The target is an HD domain-containing protein from Actinomycetes. Its site combines an exposed loop with nearby helical surfaces, and the binder is a 79-residue helical minibinder.

Target sequence: MRTLTLAEIETLARQAHAAQTDKAGRPYAEHLAAVAGGVERRGGTPDQIAAAWLHDAVEDDALSSDWLDSAPLTDTTKEIVRALTKRADESPQTYARRILDTPGARLVKEADLAHNADPARLAVLDEPTRTRLTAKYANMRALLGL

Starting binder: MDPILKGYLKDIRKLIIKLRKLQRKLRKEKRKPDAGSKKGKKKIKKLKKKIEGTIQWILMDVRLYNKQLAEVRRRRRAQ

The two are predicted to dock like this:
């Protein structure tokens, strides 16, 4: 069975998150596209770009974990998406270690954090929220050695 | 109260609610007739791990809260 193309994965991710907005009220697909672009700029592979589009799909219940298990995606893409998906049984330190131990996942997470922490995006939030989120992103970066 | 501190408390409260639900689930699983079976022991171990993980996420937010509290106190002393 052939795997989905990047174009098909982008379309699927946009459809899966179509009703979702980010903290600033923007369509969530803009975040996904920005992370995918950030992965590309960092020299990421097609698997890493695919994982960027899908990185929140299971986390946000936009697509099920059962879907991911059977999806026509490479094993590498699936492993990266799973590594980026927080698990209820993990501490922040264990989550970070899993990302570090999964080839290709750290680069995708770095692009994710860079977009979350983009000064232009944070500037439209109220100052208390901006300060708190900045601290949270800095803490996650530290856990990942970034 | 400082609005940044309020934000951290909101995050912490959400995690405490999650923690309480997990603790309730753990108590229910321990009372089941099959709690001592291989399957029952696996379920209990998994719930204990989820509780442990949730506590660590709470502690991370508490650490960030305390950093902000120290900053608020520093600013008040400078006034």
């Amino acid at each position: 069975m052939r795997t989905l193309t990047l174009a098909e994965i982008e379309t699927l991710a946009r459809q899966a998150h179509a009703a979702q907005t980010d903290k600033a009220g923007r369509p969530y697909a803009e975040h996904l596209a920005a992370v995918a672009g950030g992965v590309e700029r960092r020299g990421g592979t097609p698997d890493q770009i695919a994982a960027a589009w899908l990185h929140d799909a299971v986390e946000d219940d936009a697509l099920s974990s059962d879907w991911l298990d059977s999806a026509p995606l490479t094993d590498t893409t699936k492993e990266i998406v799973r590594a980026l998906t927080k698990r209820a049984d993990e501490s922040p330190q264990t989550y970070a270690r899993r990302i570090l131990d999964t080839p290709g996942a750290r680069l995708v997470k770095e692009a994710d954090l860079a977009h979350n922490a983009d000064p232009a995006r944070l500037a439209v939030l109220d100052e208390p929220t901006r300060t708190r989120l900045t601290a949270k992103y800095a803490n996650m970066r530290a856990l990942l050695g970034l | 109260m400082d609005p940044i501190l309020k934000g951290y408390l909101k995050d912490i409260r959400k995690l405490i609610i999650k923690l309480r639900k997990l603790q309730r689930k753990l108590r229910k699983e321990k009372r089941k007739p099959d709690a001592g079976s291989k399957k029952g022991k696996k379920k209990i171990k998994k719930l204990k791990k989820k509780i442990e993980g949730t506590i660590q996420w709470i502690l991370m937010d508490v650490r960030l809260y305390n950093k902000q509290l120290a900053e608020v106190r520093r600013r008040r002393r400078a006034q």

The binder's first helix lies against target P128, T131, R132 and K136. Its second follows the target loop from K86 to S91 and reaches P92, A135, K136 and N139. All structures and binding outcomes here come from computation, and none has been measured. Each mutant is built on and compared with the baseline, the best design so far. Mutations always refer to the binder.

## Mutant 1

What does K49R/Q68F do to the starting design?

It is predicted to be very damaging. Arginine at 49 only grazes target D89, as lysine did, while phenylalanine at 68 brushes target T131, where glutamine had no lasting contact. Such small changes do not explain the loss.

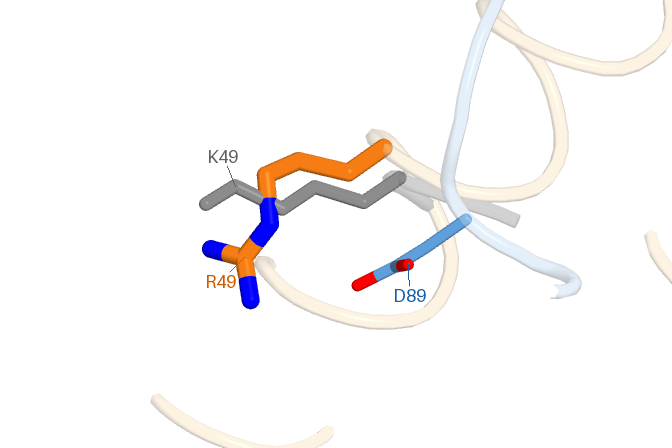
K49R beside target D89, with the old side chain gray, the new one orange and target residues blue. The close-ups each come from a single predicted structure, whose polar contacts are dashed; only those that persist from model to model count as bonds in the text.

## Mutant 2

How does K49R/W57F/D61L fare?

The prediction is severely damaging, and the binder cannot be placed reliably. In the baseline, binder W57 rests against target K86, S91 and P92 and hydrogen-bonds to the E90 backbone, while binder D61 forms a salt bridge with target K136. Phenylalanine lacks the indole NH and leucine lacks the charge, so either loss could matter.

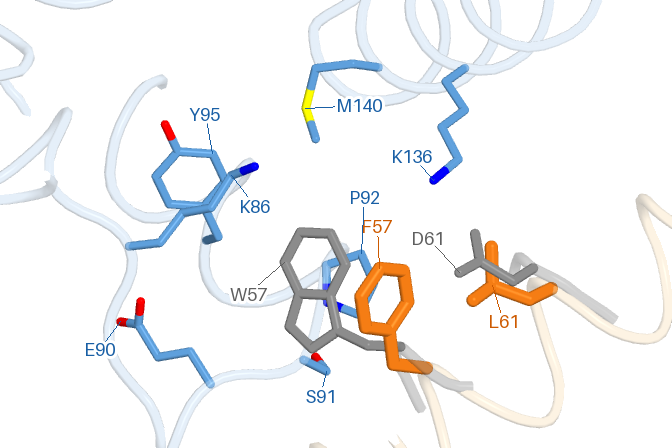
W57F and D61L laid onto the baseline's pose, near target K86, E90, S91, P92 and K136.

## Mutant 3

What follows from K18R/K49V/T54D?

These mutations are predicted to be highly damaging, leaving the binding position uncertain. Binder K18 and T54 originally skim target A88, and binder K49 skims target D89. An aspartate so near this acidic loop may be repelled, although its effect is not isolated.

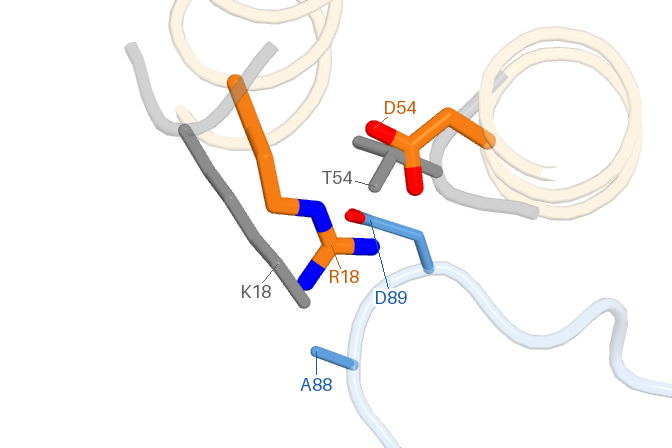
K18R and T54D near target A88 and D89.

## Mutant 4

What is the effect of Y8H/D61E?

Together they are predicted to be strongly damaging. Histidine at 8 still meets target R132, and glutamate at 61 keeps the salt bridge to target K136, so the contacts give no clear cause. A smaller ring or a longer acid may simply fit less well.

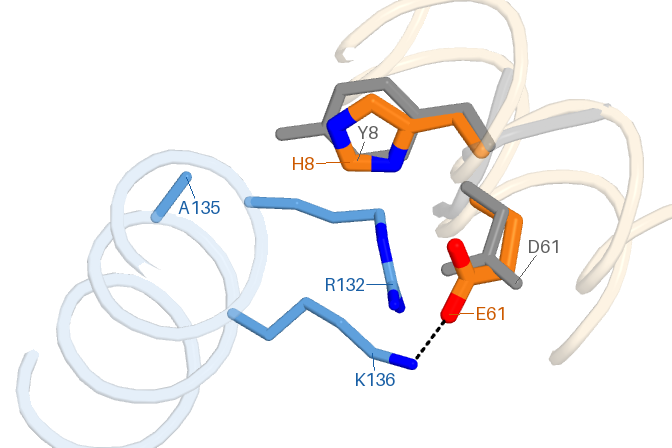
Y8H and D61E with target R132, A135 and K136.

## Mutant 5

How does K49R/K50L/L64N compare with the baseline?

It is predicted to be very damaging. Position 49 leaves target D89, and leucine at 50 keeps D89 but loses A88. Asparagine at 64 trades leucine's packing against target A135 and K136 for a hydrogen bond to N139. Binder K18 gains a salt bridge to target D89, but binder D61 loses its bridge to K136. The new polar contacts may be poor compensation for the weakened hold on the target helix.

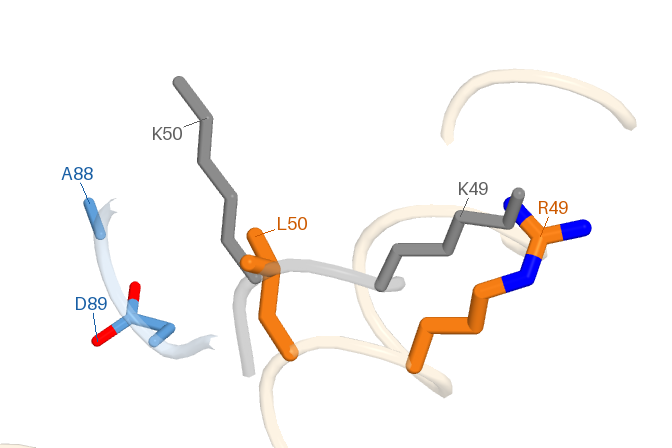
K50L and K49R beside target A88 and D89.

## Mutant 6

What happens with I4T/Y8F/R63Q?

This set is predicted to be advantageous and becomes the baseline. Threonine at 4 keeps isoleucine's contacts with target P128 and T131 and adds R132, perhaps because a smaller, polar group suits that charged neighbor. Phenylalanine at 8 still lies against R132, so tyrosine's hydroxyl appears dispensable. Position 63 has no stable target contact either way. The credit belongs to the set.

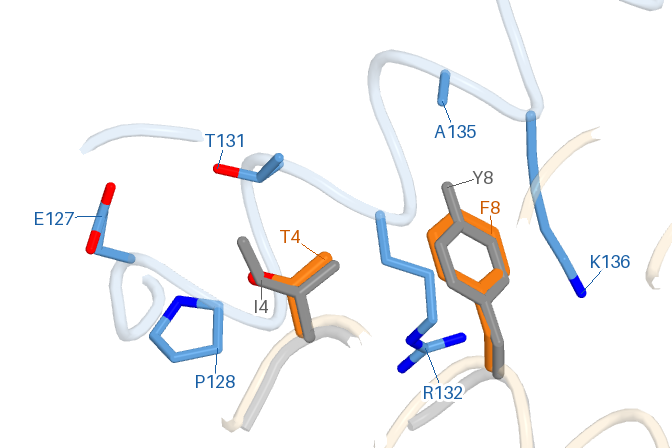
I4T and Y8F with target P128, T131, R132 and K136.

## Mutant 7

What does P3S/K49I/K50E do?

A strongly damaging effect is predicted. Serine at 3 still meets target P128, isoleucine at 49 sits more closely against target D89, and glutamate at 50 retains A88 and D89. Losing proline's rigid ring could alter the start of the first helix, but the contacts leave the cause open.

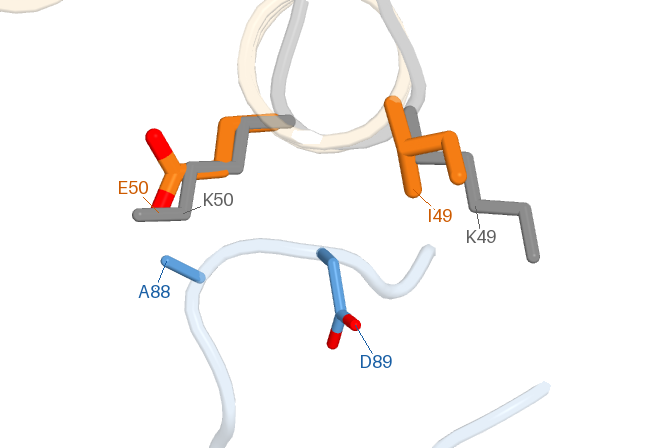
K50E and K49I next to target A88 and D89.

## Mutant 8

How does the binder respond to G7D/Q56L/Q68E?

The combination is predicted to be highly damaging. Where glycine only grazed target R132, aspartate at 7 forms a salt bridge with it and touches P128, but binder T4 loses R132. Position 56 stays against target S91, and 68 remains at the edge of T131. The added side chain at 7 may crowd a close approach between helices.

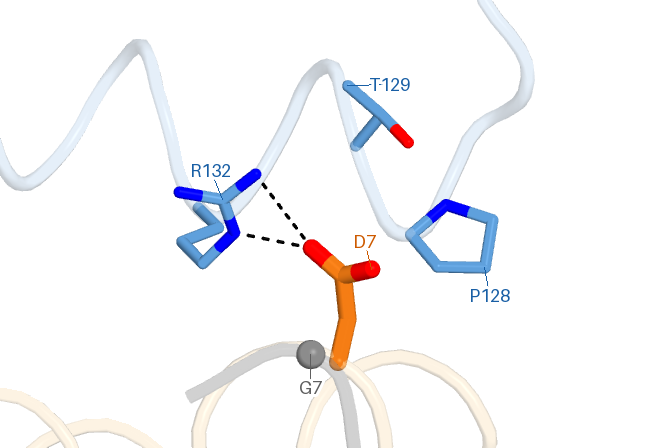
G7D with target P128, T129 and R132.

## Mutant 9

What comes of K28E/K46Q/K50E?

The mutant is predicted to be advantageous, and all its mutations carry forward. Glutamine at 46 hydrogen-bonds to target D89, which lysine did not steadily reach. Glutamate at 50 keeps the contacts with target A88 and D89, and position 28 stays off the interface. The hydrogen bond is a plausible contributor, as is reduced repulsion within this lysine-rich binder. K50E also appeared in mutant 7, so it is evidently not damaging in every setting.

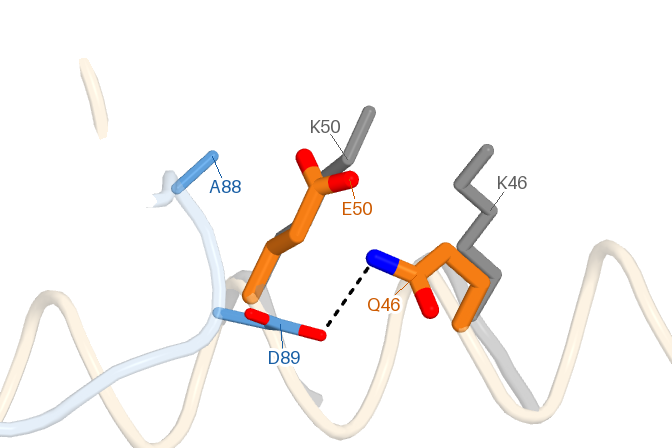
K50E and K46Q beside target A88 and D89.

## Mutant 10

What does K10G/G53A change?

The pair is predicted to be advantageous and gives the next baseline. Glycine at 53 only skimmed target E90 and S91, whereas alanine nestles against D89 and E90. Its methyl group may fill a gap, and alanine also favors helices. Position 10 has no lasting target contact before or after, and binder F8 gives up a contact with target K136. G53A is the likelier contributor, though it is not tested alone.

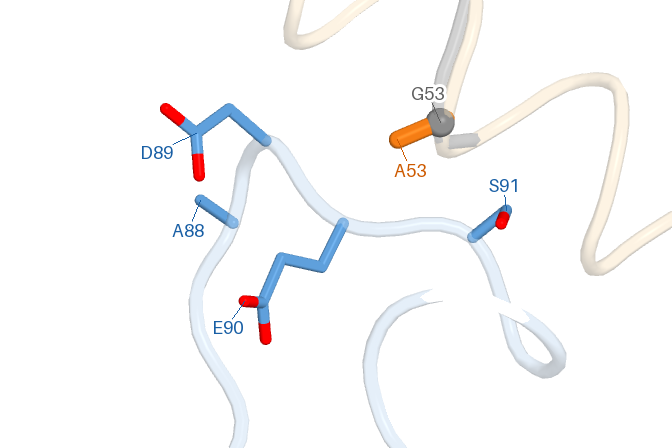
G53A against target A88, D89, E90 and S91.

## Mutant 11

Where does K49I/E50Y leave the design?

It is predicted to be tolerated, with no real change, so the baseline stays. Isoleucine at 49 moves into fuller contact with target D89, and tyrosine at 50 keeps A88 and D89. Binder W57 gains target Y95, but binder Q46 loses its hydrogen bond to D89, and these shifts may cancel. With K49I and K50E each accepted elsewhere, P3S becomes the main suspect in mutant 7.

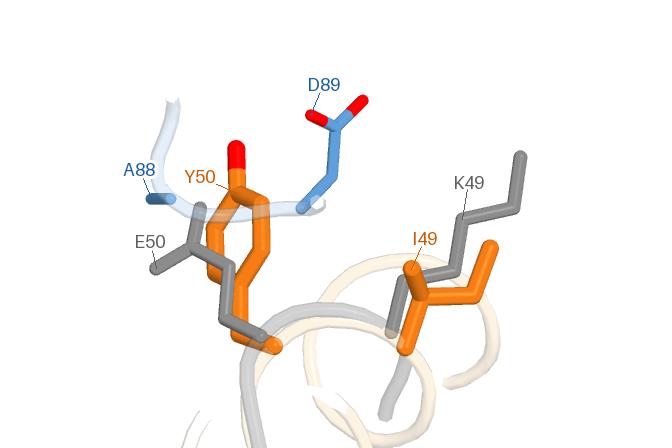
E50Y and K49I near target A88 and D89.

## Mutant 12

How does I16V/Q56G/Q63N perform?

The changes are predicted to be tolerated, without a gain to carry forward. Positions 16 and 63 remain clear of the target. Glycine at 56 only brushes target S91 and P92, where glutamine rested against S91, suggesting that this side chain contributes little.

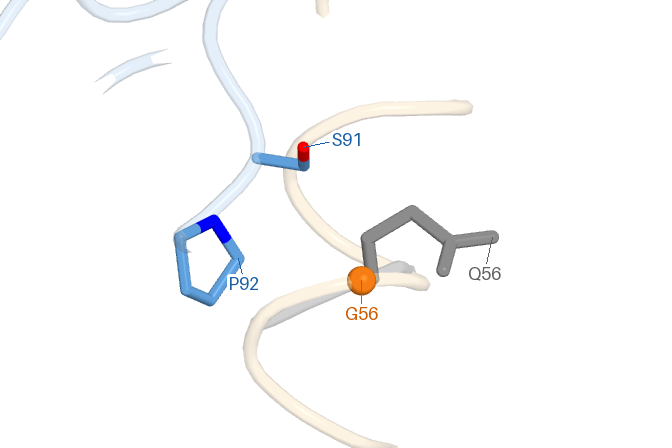
Q56G beside target S91 and P92.

## Mutant 13

What results from Q56L/M60Q?

This pair is predicted to be neutral, and the baseline is unchanged. Leucine at 56 retains target S91. Glutamine at 60 keeps methionine's contacts with target P92 and N139 and adds a hydrogen bond to N139, which may only repay the cost of shedding water. The tolerance of Q56L points toward G7D or Q68E as the trouble in mutant 8.

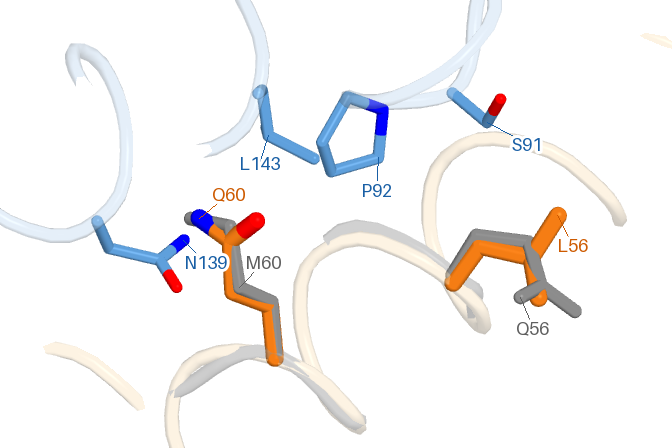
M60Q and Q56L with target S91, P92, N139 and L143.

## Mutant 14

What is the outcome of T4I/F8S/Q46M?

The prediction is severely damaging. Isoleucine at 4 keeps target P128 and T131 but loses R132, which serine at 8 scarcely reaches. Methionine at 46 touches target D89 without glutamine's hydrogen bond. Both ends of the interface change, so the blame cannot be assigned to one mutation.

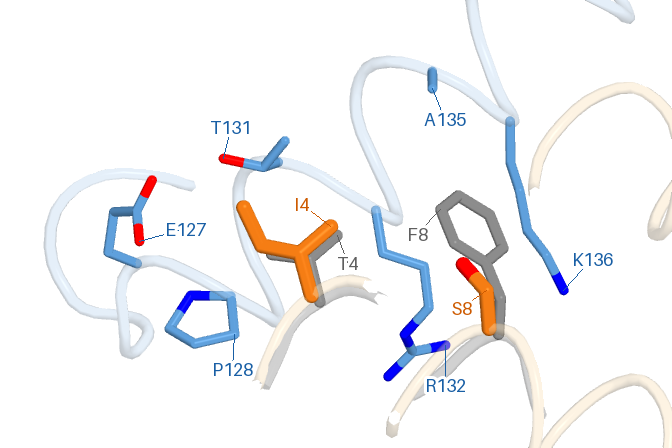
T4I and F8S with target P128, T131, R132 and K136.

## Mutant 15

How does F8M/E50L affect the design?

It is predicted to be damaging. Methionine at 8 still meets target R132, and leucine at 50 retains target A88 and D89, but binder D61 loses its salt bridge to target K136. That bridge also vanished in mutant 5, which likewise had leucine at 50. A flexible chain at 8 may also support the arginine less well than a flat ring.

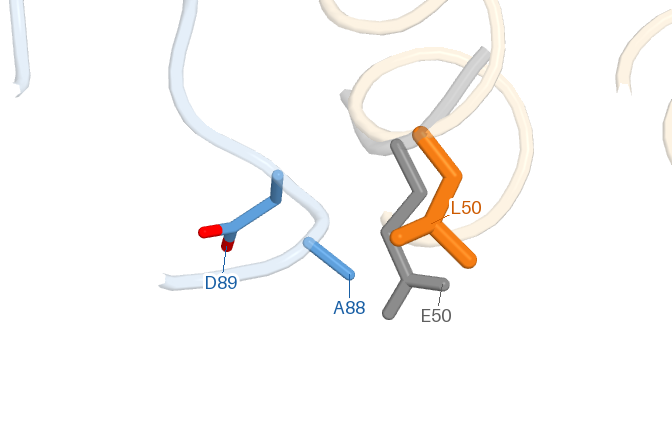
E50L beside target A88 and D89.

## Mutant 16

What happens with T4I/F8L/Q46H?

These mutations are predicted to be damaging, though less so than mutant 14. Position 4 again loses target R132, and histidine at 46 touches target D89 without a hydrogen bond. Leucine at 8 keeps the R132 contact that serine largely lost, which may explain the milder result, although position 46 also differs.

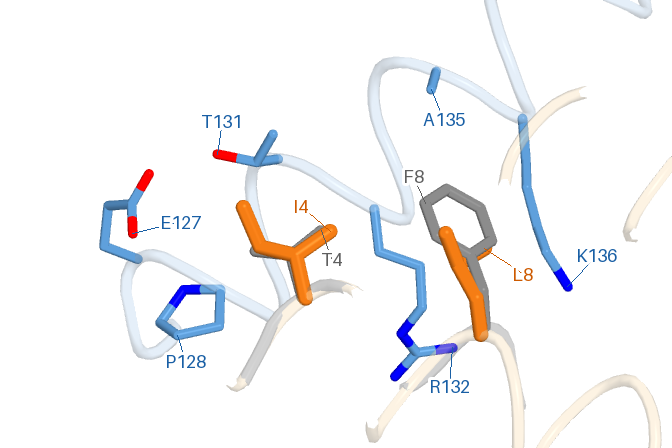
T4I and F8L with target P128, T131, R132 and K136.

## What the target favors

The best design overall is mutant 10, which carries I4T/Y8F/K10G/K28E/K46Q/K50E/G53A/R63Q. It is predicted to be far better than the start, with a confidently modelled interface.

Final binder: MDPTLKGFLGDIRKLIIKLRKLQRKLREEKRKPDAGSKKGKKKIKQLKKEIEATIQWILMDVQLYNKQLAEVRRRRRAQ

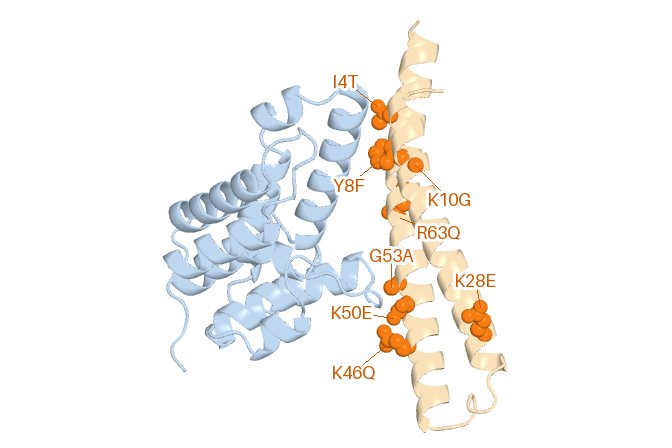
The final complex, with the target pale blue, the binder pale orange and side chains that differ from the start as orange spheres.

Along the target's P128 to N139 stretch, the predictions favor binder P3 and a small polar T4 against P128, and a phenylalanine ring at 8 against R132. They retain acidic binder D11 and D61 opposite target K136, with D11 also pairing with R132, and a hydrophobic binder L64 against K136 and N139.

At the target loop, they favor a neutral hydrogen-bond donor at binder position 46 for D89, alanine at 53, and tryptophan at 57 for packing and a hydrogen bond to the E90 backbone. Binder position 50 accepts glutamate or tyrosine, 56 is permissive, and 60 accepts methionine or glutamine.

Because mutations come in groups, the cautions are inferences. The predictions argue against smaller or non-aromatic replacements for binder F8, serine at 3, aspartate at 7 or 54, arginine at 49, leucine at 50, and changes that cost binder W57 its hydrogen bond or D61 its salt bridge.